The target was a PadR-family transcription regulator, listed as an N-terminal domain-containing protein: MAKQNYLGEFELMVLLTIARLGEEAYGVPLARELTAMRGRDVAVGSVYAALERLEDKGLISSTLGEATPERGGRAKRYFRITEQGLRSVHETREVLNKLWGSLPLPGETTL

The starting binder was a nanobody, numbered here sequentially along its chain: QVQLQESGGGLVQAGESLRLSCAASGGTSSLLLMGWFRQAPGKEREFVASILVRGGSTYAMDFVKGRFTISRDNSKNTLYLQMNSLKPEDTAVYYCAADKRLYLGLPAEYWEYWGQGTQVTVSS

Predicted structure:
């Protein structure tokens, strides 16, 4: 029996941010985008911890880009959401929609 | 503003293959999500597969997984659905859909832009 890939709140946010950033999805831009969306700082270490968990679950994959002098010769590690990851996001979205119905989310206002 | 035009539908025998195309025009740089839906006679429009415009990750429903492949040609702004091992139950009008948001909801009401549909008929 296949194990369900339910997502924690932060894991879901990281997955969605990867999908949003596309080809720019590596640690620093991910943390920056999450900080902008949440309105408070997101530690890069927390992002990497979530990325490791997501990759262990098969929800994302990574590739190495070119090394650059700005990073001391280290290559950037780019992340891409997998089909299993996108399935998990779709499934989570459907559950949340059922629970929330048509109610506004915090920070969203109907006129 | 965004316009979607499907093509490639037709009549085929069970077991055969067909490739659907969807040409997108008008403001396509703002699209984040594209996908295919289908509607069989007397049934509601159902999600088939999607692709993220950025990064190209795809998702397909289990009932078509392994048989249908969604893809996109960025240079032509064209979405494809390769349908292999077609069955009579795949008979439907197939719709191209797109959205500027990453709602990632499966029901059709979450998707903003729609093509006119192309008929696929699979005879036994």
């Amino acid at each position: 029996m296949a194990k369900q890939n339910y997502l924690g709140e932060f894991e879901l946010m990281v997955l969605l941010t990867i999908a949003r950033l596309g080809e720019e999805a590596y640690g620093v831009p991910l943390a920056r985008e999450l900080t902008a969306m949440r309105g408070r700082d997101v530690a890069v270490g927390s992002v990497y911890a979530a990325l490791e968990r997501l990759e262990d679950k098969g929800l994302i994959s990574s590739t190495l880009g070119e090394a650059t002098p700005e990073r001391g010769g280290r290559a950037k590690r780019y992340f891409r959401i997998t089909e299993q990851g996108l399935r998990s996001v779709h499934e989570t979205r459907e559950v949340l929609n059922k629970l929330w119905g048509s109610l506004p989310l915090p920070g969203e206002t109907t006129l | 503003q965004v316009q979607l035009q499907e093509s490639g539908g037709g009549l085929v025998q069970a077991g055969e293959s067909l490739r659907l195309s969807c040409a997108a025009s008008g403001g396509t740089s703002s699209l984040l999500l594209m996908g295919w839906f289908r509607q069989a006679p007397g049934k509601e429009r159902e999600f088939v597969a999607s692709i993220l415009v950025r990064g190209g990750s795809t998702y397909a429903m289990d009932f078509v997984k392994g048989r249908f492949t969604i893809s996109r040609d960025n240079s032509k702004n064209t979405l494809y659905l390769q349908m292999n091992s077609l069955k009579p139950e795949d008979t439907a009008v197939y719709y191209c859909a797109a959205d500027k948001r990453l709602y990632l909801g499966l029901p059709a009401e979450y998707w903003e832009y729609w093509g006119q549909g192309t008929q696929v008929t699979v005879s036994s």

The site on the target was mostly helical, comprising L16, A19 and R20 along with a stretch bearing E83, L86, R87, V89, H90, R93, E94 and N97. Strand residues R80 and I81 and loop residues G22 and T82 completed it. Nothing was tested at the bench, so all structures and effects on binding are computed predictions. Each round mutated the best design so far, the incumbent, beginning with a nanobody that could not be reliably placed on the target.

Round 1 made R54V in the binder's CDR2, and predicted affinity was lower. A long, positively charged side chain gave way to a short, branched hydrophobic one. Neither version had a dependable pose, so contacts could not explain the decline.

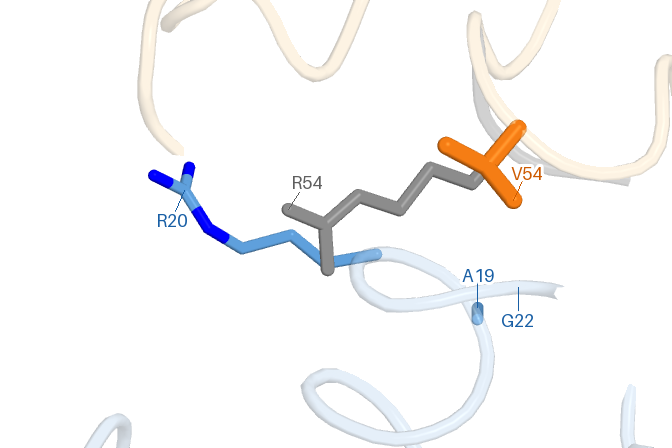
R54V near target A19, R20 and G22, with the old binder laid onto the new pose; old side chains are gray, new ones orange and target residues blue. Dashes in these pictures mark polar contacts in a single prediction; the text goes by what most predictions agree on, which may be fewer bonds.

Round 2 combined G55S and S57I in CDR2 with Y103G in CDR3, a set predicted to be harmful. It removed a flexible glycine from one loop, put one in the other and replaced a hydroxyl with a hydrophobic branch. The binding mode remained uncertain, and no single mutation could be blamed.

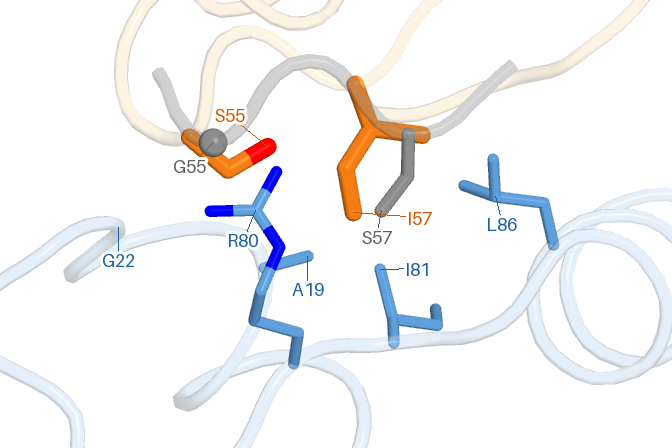
G55S and S57I with target A19, G22, R80, I81 and L86.

In round 3, L52N in CDR2 and P107L in CDR3 together lowered predicted affinity. The first made a hydrophobic position polar, and the second released proline's restraint on the backbone. Again there was no reliable complex to interpret, and the starting design stayed the incumbent.

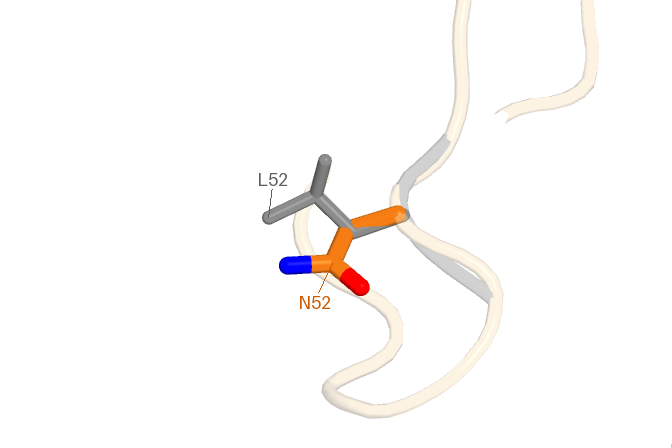
L52N, with the old binder laid onto the new pose and no target residue close enough to draw.

Round 4 paired Y103K with L104F in CDR3, and predicted affinity was far higher. A well-defined pose appeared. The binder's F104 lay against target L16, L86, V89 and H90 and made a backbone hydrogen bond to H90, while the backbone of its K103 bonded to target R93. A broad aromatic ring plausibly suited this largely hydrophobic patch, although the round could not divide the credit. The double mutant became the incumbent.

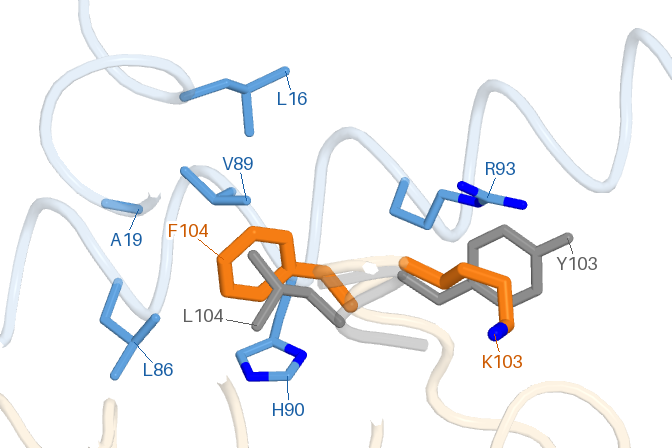
Y103K and L104F with target L16, A19, L86, V89, H90 and R93.

Round 5 brought L32W in CDR1 and F104D in CDR3, which were predicted to be severely damaging. The pose was no longer reliable. Binder L32 had made no consistent contact, whereas F104 had covered target L16, L86, V89 and H90. Putting a carboxylate among those side chains was the likelier problem, since burying a charge costs its hydration, but the tryptophan may have contributed.

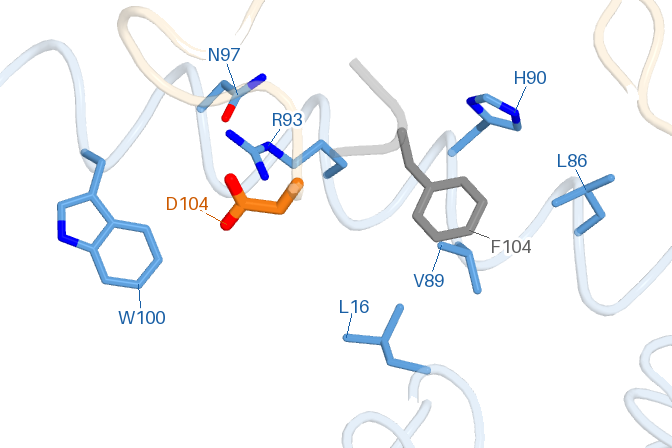
F104D laid onto the earlier design's pose, with target L16, L86, V89, H90 and R93.

R54W, in round 6, was predicted to be harmful. The binder's arginine had hydrogen-bonded to the backbone of target R20, and the tryptophan instead rested against target G22 and E23. Elsewhere, binder K65 gained a salt bridge to target E83, while binder L52 lost touch with target A19. The new contacts apparently did not repay the lost ones.

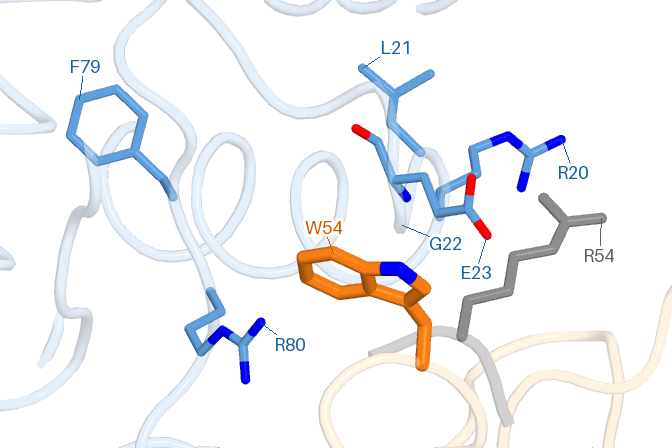
R54W with target R20, L21, G22 and E23.

Round 7 tried Y59I in CDR2, and predicted affinity fell sharply. The binder's tyrosine had spread across target L86, R87 and H90; with isoleucine, the complex could not be modelled with confidence. Hydrophobicity alone seemed insufficient here, perhaps because a short, branched side chain could not span the helix face as a flat ring did.

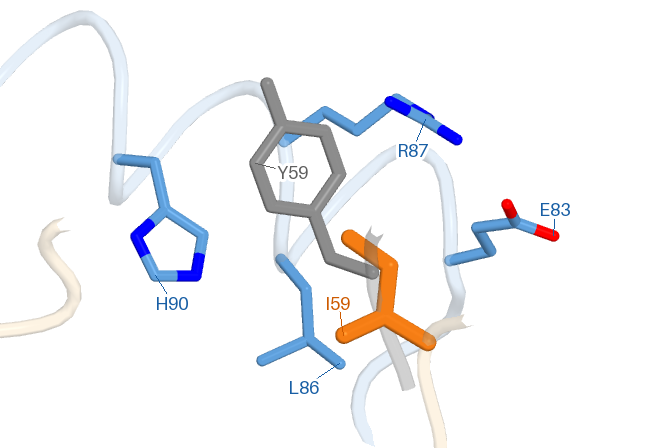
Y59I with target E83, L86, R87 and H90.

Round 8 introduced L52R and S57Q in CDR2 with Y110D in CDR3, a combination predicted to be very damaging. In the incumbent, L52 had nestled among target A19, I81 and L86, S57 had hydrogen-bonded to target R80 and the I81 backbone, and Y110 had leaned on target R93 and N97. The variant had no settled pose. Arginine looked ill suited to a hydrophobic hollow, but all three positions had been in contact, so the cause stayed open.

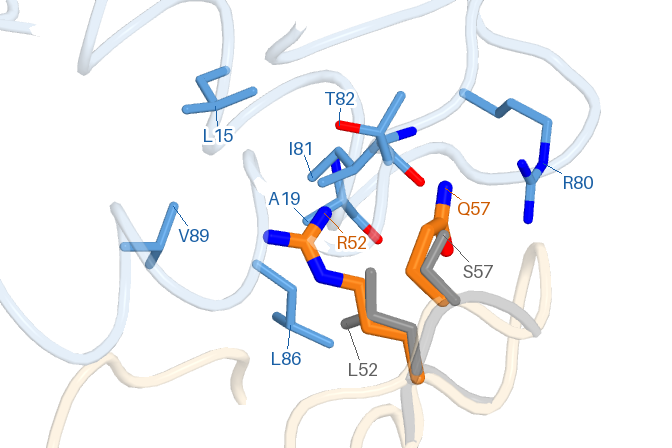
L52R and S57Q laid onto the earlier design's pose, with target A19, R80, I81, T82 and L86.

With L52Y alone, in round 9, predicted affinity was much lower. The binder's leucine had fitted between target A19, I81 and L86, and tyrosine left the binding mode uncertain. That space probably preferred a compact aliphatic group to a long, rigid ring with a polar tip. The round 4 design remained the incumbent.

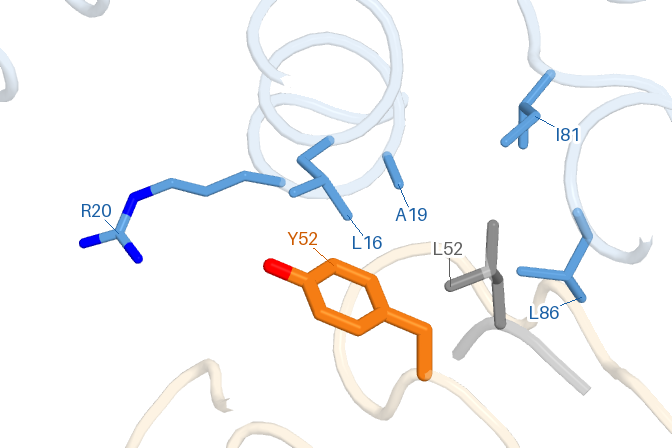
L52Y with target L16, A19, R20, I81 and L86.

Round 10 shortened an acidic CDR3 side chain with E112D, which was predicted to be helpful. Neither residue made a lasting contact with the target, so the interface did not explain the gain. An effect on the loop's shape was possible but not shown. D112 was carried forward.

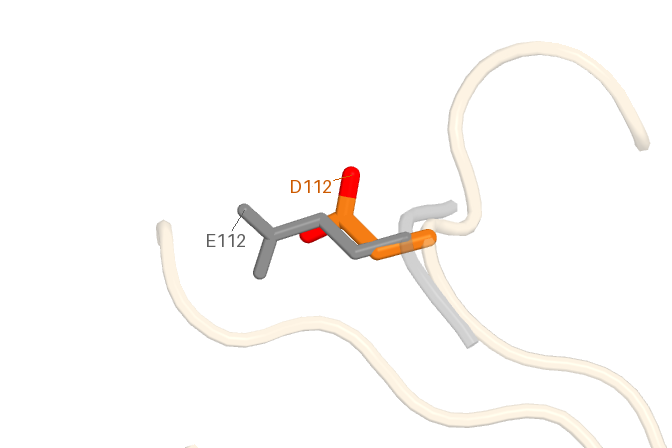
E112D, with no target residue close enough to draw.

Y59W followed in round 11 and was predicted to be advantageous. The tryptophan kept tyrosine's contacts with target L86, R87 and H90 and also reached E83, while binder L52 picked up contact with target I81. Read beside Y59I, this suggested that the helix face rewarded a wide aromatic surface, able to lie along both hydrophobic groups and the stems of charged side chains. W59 joined the incumbent.

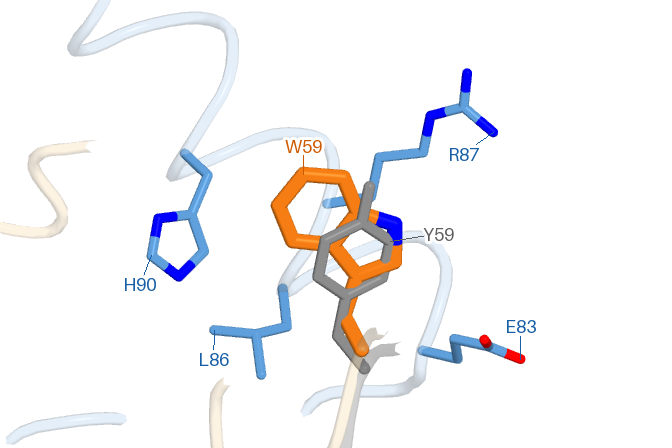
Y59W with target E83, L86, R87 and H90.

Round 12 changed CDR2 with S57T and CDR3 with P107S and Y110L, and predicted affinity was higher. Binder T57 preserved serine's hydrogen bond to the target's I81 backbone and, with its extra methyl group, extended its packing from I81 to T82 and L86. Binder S107 hydrogen-bonded to target E94, which proline had only grazed. Binder L110 stayed against target R93 but gave up tyrosine's packing and hydrogen bond with N97. The gains at 57 and 107 may have outweighed that loss, though none was tested alone. All three were kept.

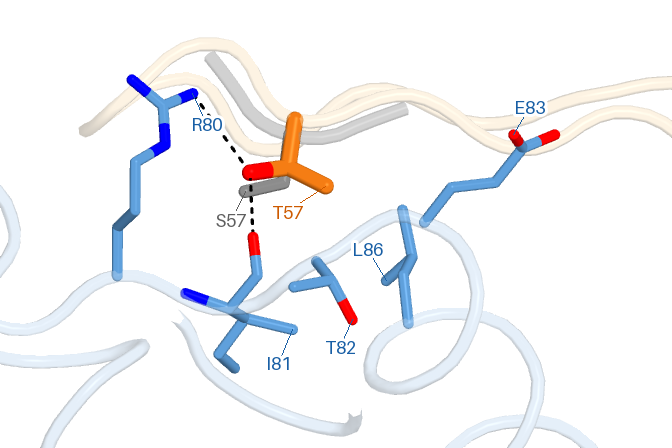
S57T with target R80, I81, T82, E83 and L86.

Round 13 restored an original residue through F104L, and this was predicted to be harmful. Leucine retained the backbone hydrogen bond to target H90 and still touched V89 and H90, but it no longer reached L16 or L86. This isolated the value of phenylalanine in the current design: its ring appeared to bridge the two helical segments in a way the smaller side chain could not.

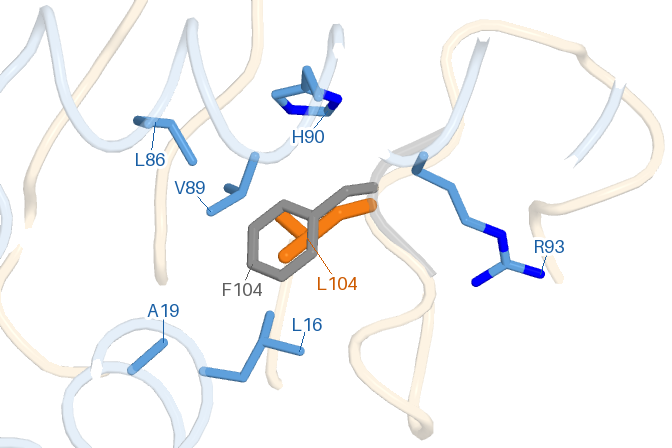
F104L with target L16, A19, L86, V89, H90 and R93.

Predicted affinity dropped steeply in round 14, with G105T and S107R in CDR3. Binder G105 had brushed target H90, and threonine made only glancing contact with H90, R93 and N97. Arginine at 107 lost serine's hydrogen bond to target E94 and formed no salt bridge in its place, merely skimming target N97 and S102. Binder L110 also came away from target R93. Losing glycine's flexibility, adding arginine's bulk, or both may have displaced the loop.

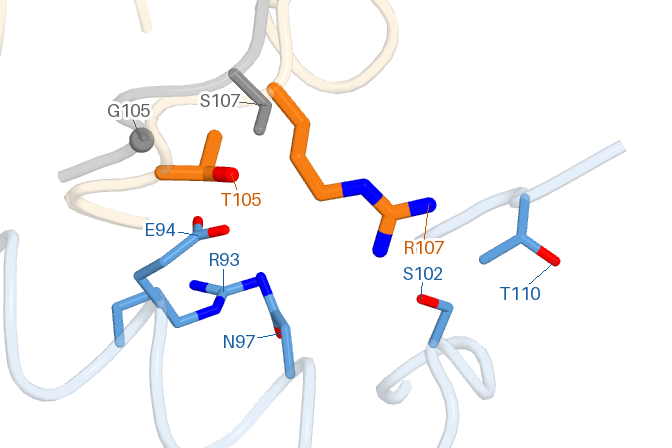
G105T and S107R with target R93, E94, N97 and S102.

Round 15 tested R54L, which was predicted to be strongly damaging. The binder's arginine had bonded to the backbone of target R20 and lain against G22; with leucine, no trustworthy pose remained. Valine, tryptophan and leucine had now each fared worse, suggesting that this position needed arginine's long reach and polar end more than hydrophobic surface.

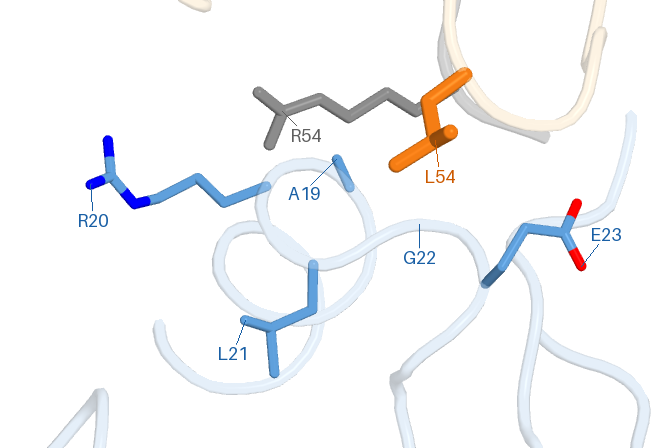
R54L laid onto the earlier design's pose, with target A19, R20, L21, G22 and E23.

S50D, at the start of CDR2, gave far lower predicted affinity in round 16. Aspartate kept serine's hydrogen bond to target H90 and even added packing there, while binder L52 lost contact with target I81. These changes hardly accounted for so large a fall. One possibility was that a charge was costly in a sheltered spot where a neutral hydroxyl already did the job.

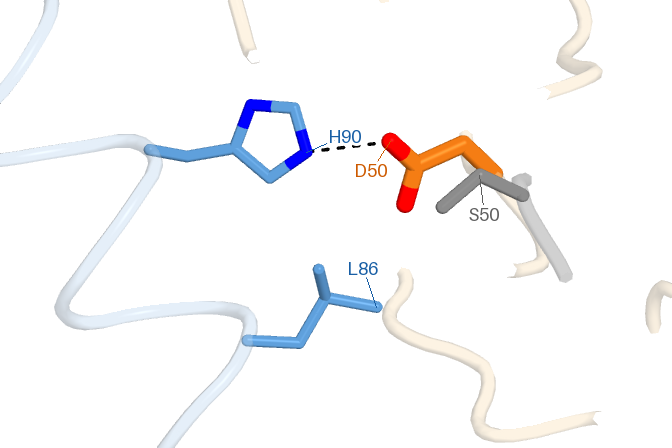
S50D with target L86 and H90.

Round 17 made L33Y in CDR1, and it was predicted to be highly harmful. The binder's leucine had only lightly touched target H90, yet with tyrosine the pose became unreliable. So slight a contact explained little, though the larger ring may have crowded the neighboring binding loops.

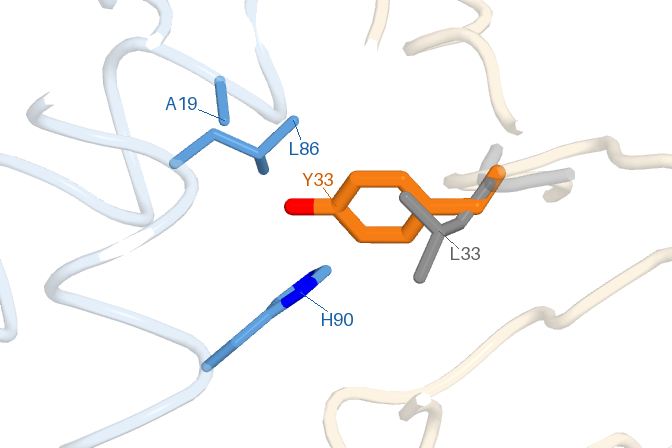
L33Y with target A19, L86 and H90.

The best design overall was the round 12 incumbent, carrying S57T, Y59W, Y103K, L104F, P107S, Y110L and E112D. It had a confidently modelled interface and far higher predicted affinity than the start: QVQLQESGGGLVQAGESLRLSCAASGGTSSLLLMGWFRQAPGKEREFVASILVRGGTTWAMDFVKGRFTISRDNSKNTLYLQMNSLKPEDTAVYYCAADKRLKFGLSAELWDYWGQGTQVTVSS

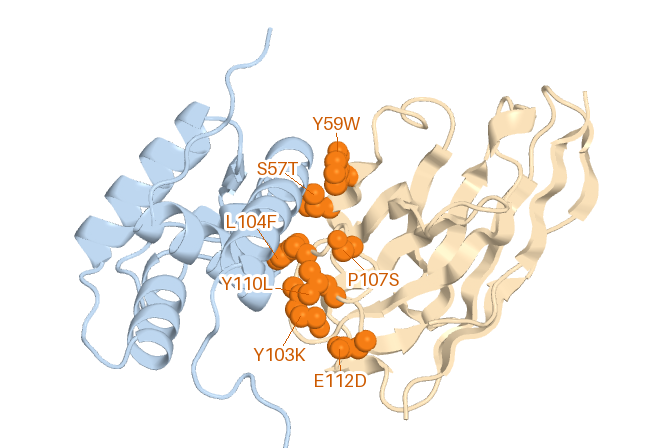
The whole final complex, with the target pale blue, the binder pale orange and side chains that differ from the start as orange spheres.

The predictions favored a binder that covered the target's L86 and H90 with aromatic rings: phenylalanine at binder position 104, reaching L16 and V89, and tryptophan at 59, reaching E83 and R87. Around these, binder L52 filled the hollow by target A19, I81 and L86, L102 met A19 and R20, F47 and L106 lay against H90, and L110 rested on R93.

Polar contacts in the favored design came from small neutral hydroxyls, with binder S50 bonding to target H90, T57 to the I81 backbone and S107 to E94. Arginine was preferred at binder 54, facing the target's R20 backbone. The backbones of binder G55 and K103 engaged target R80 and R93, and the framework's D62 and K65 formed salt bridges with target R87 and E83. Aspartate was favored at binder 112 for no visible reason.

The predictions argued against smaller aliphatic residues at binder 59 and 104, hydrophobic replacements at 54, tyrosine at 33 or 52, and aspartate at 50. Less certainly, because they were tried only in combination, they also disfavored charges at 52 and 104 and added bulk at 105 and 107.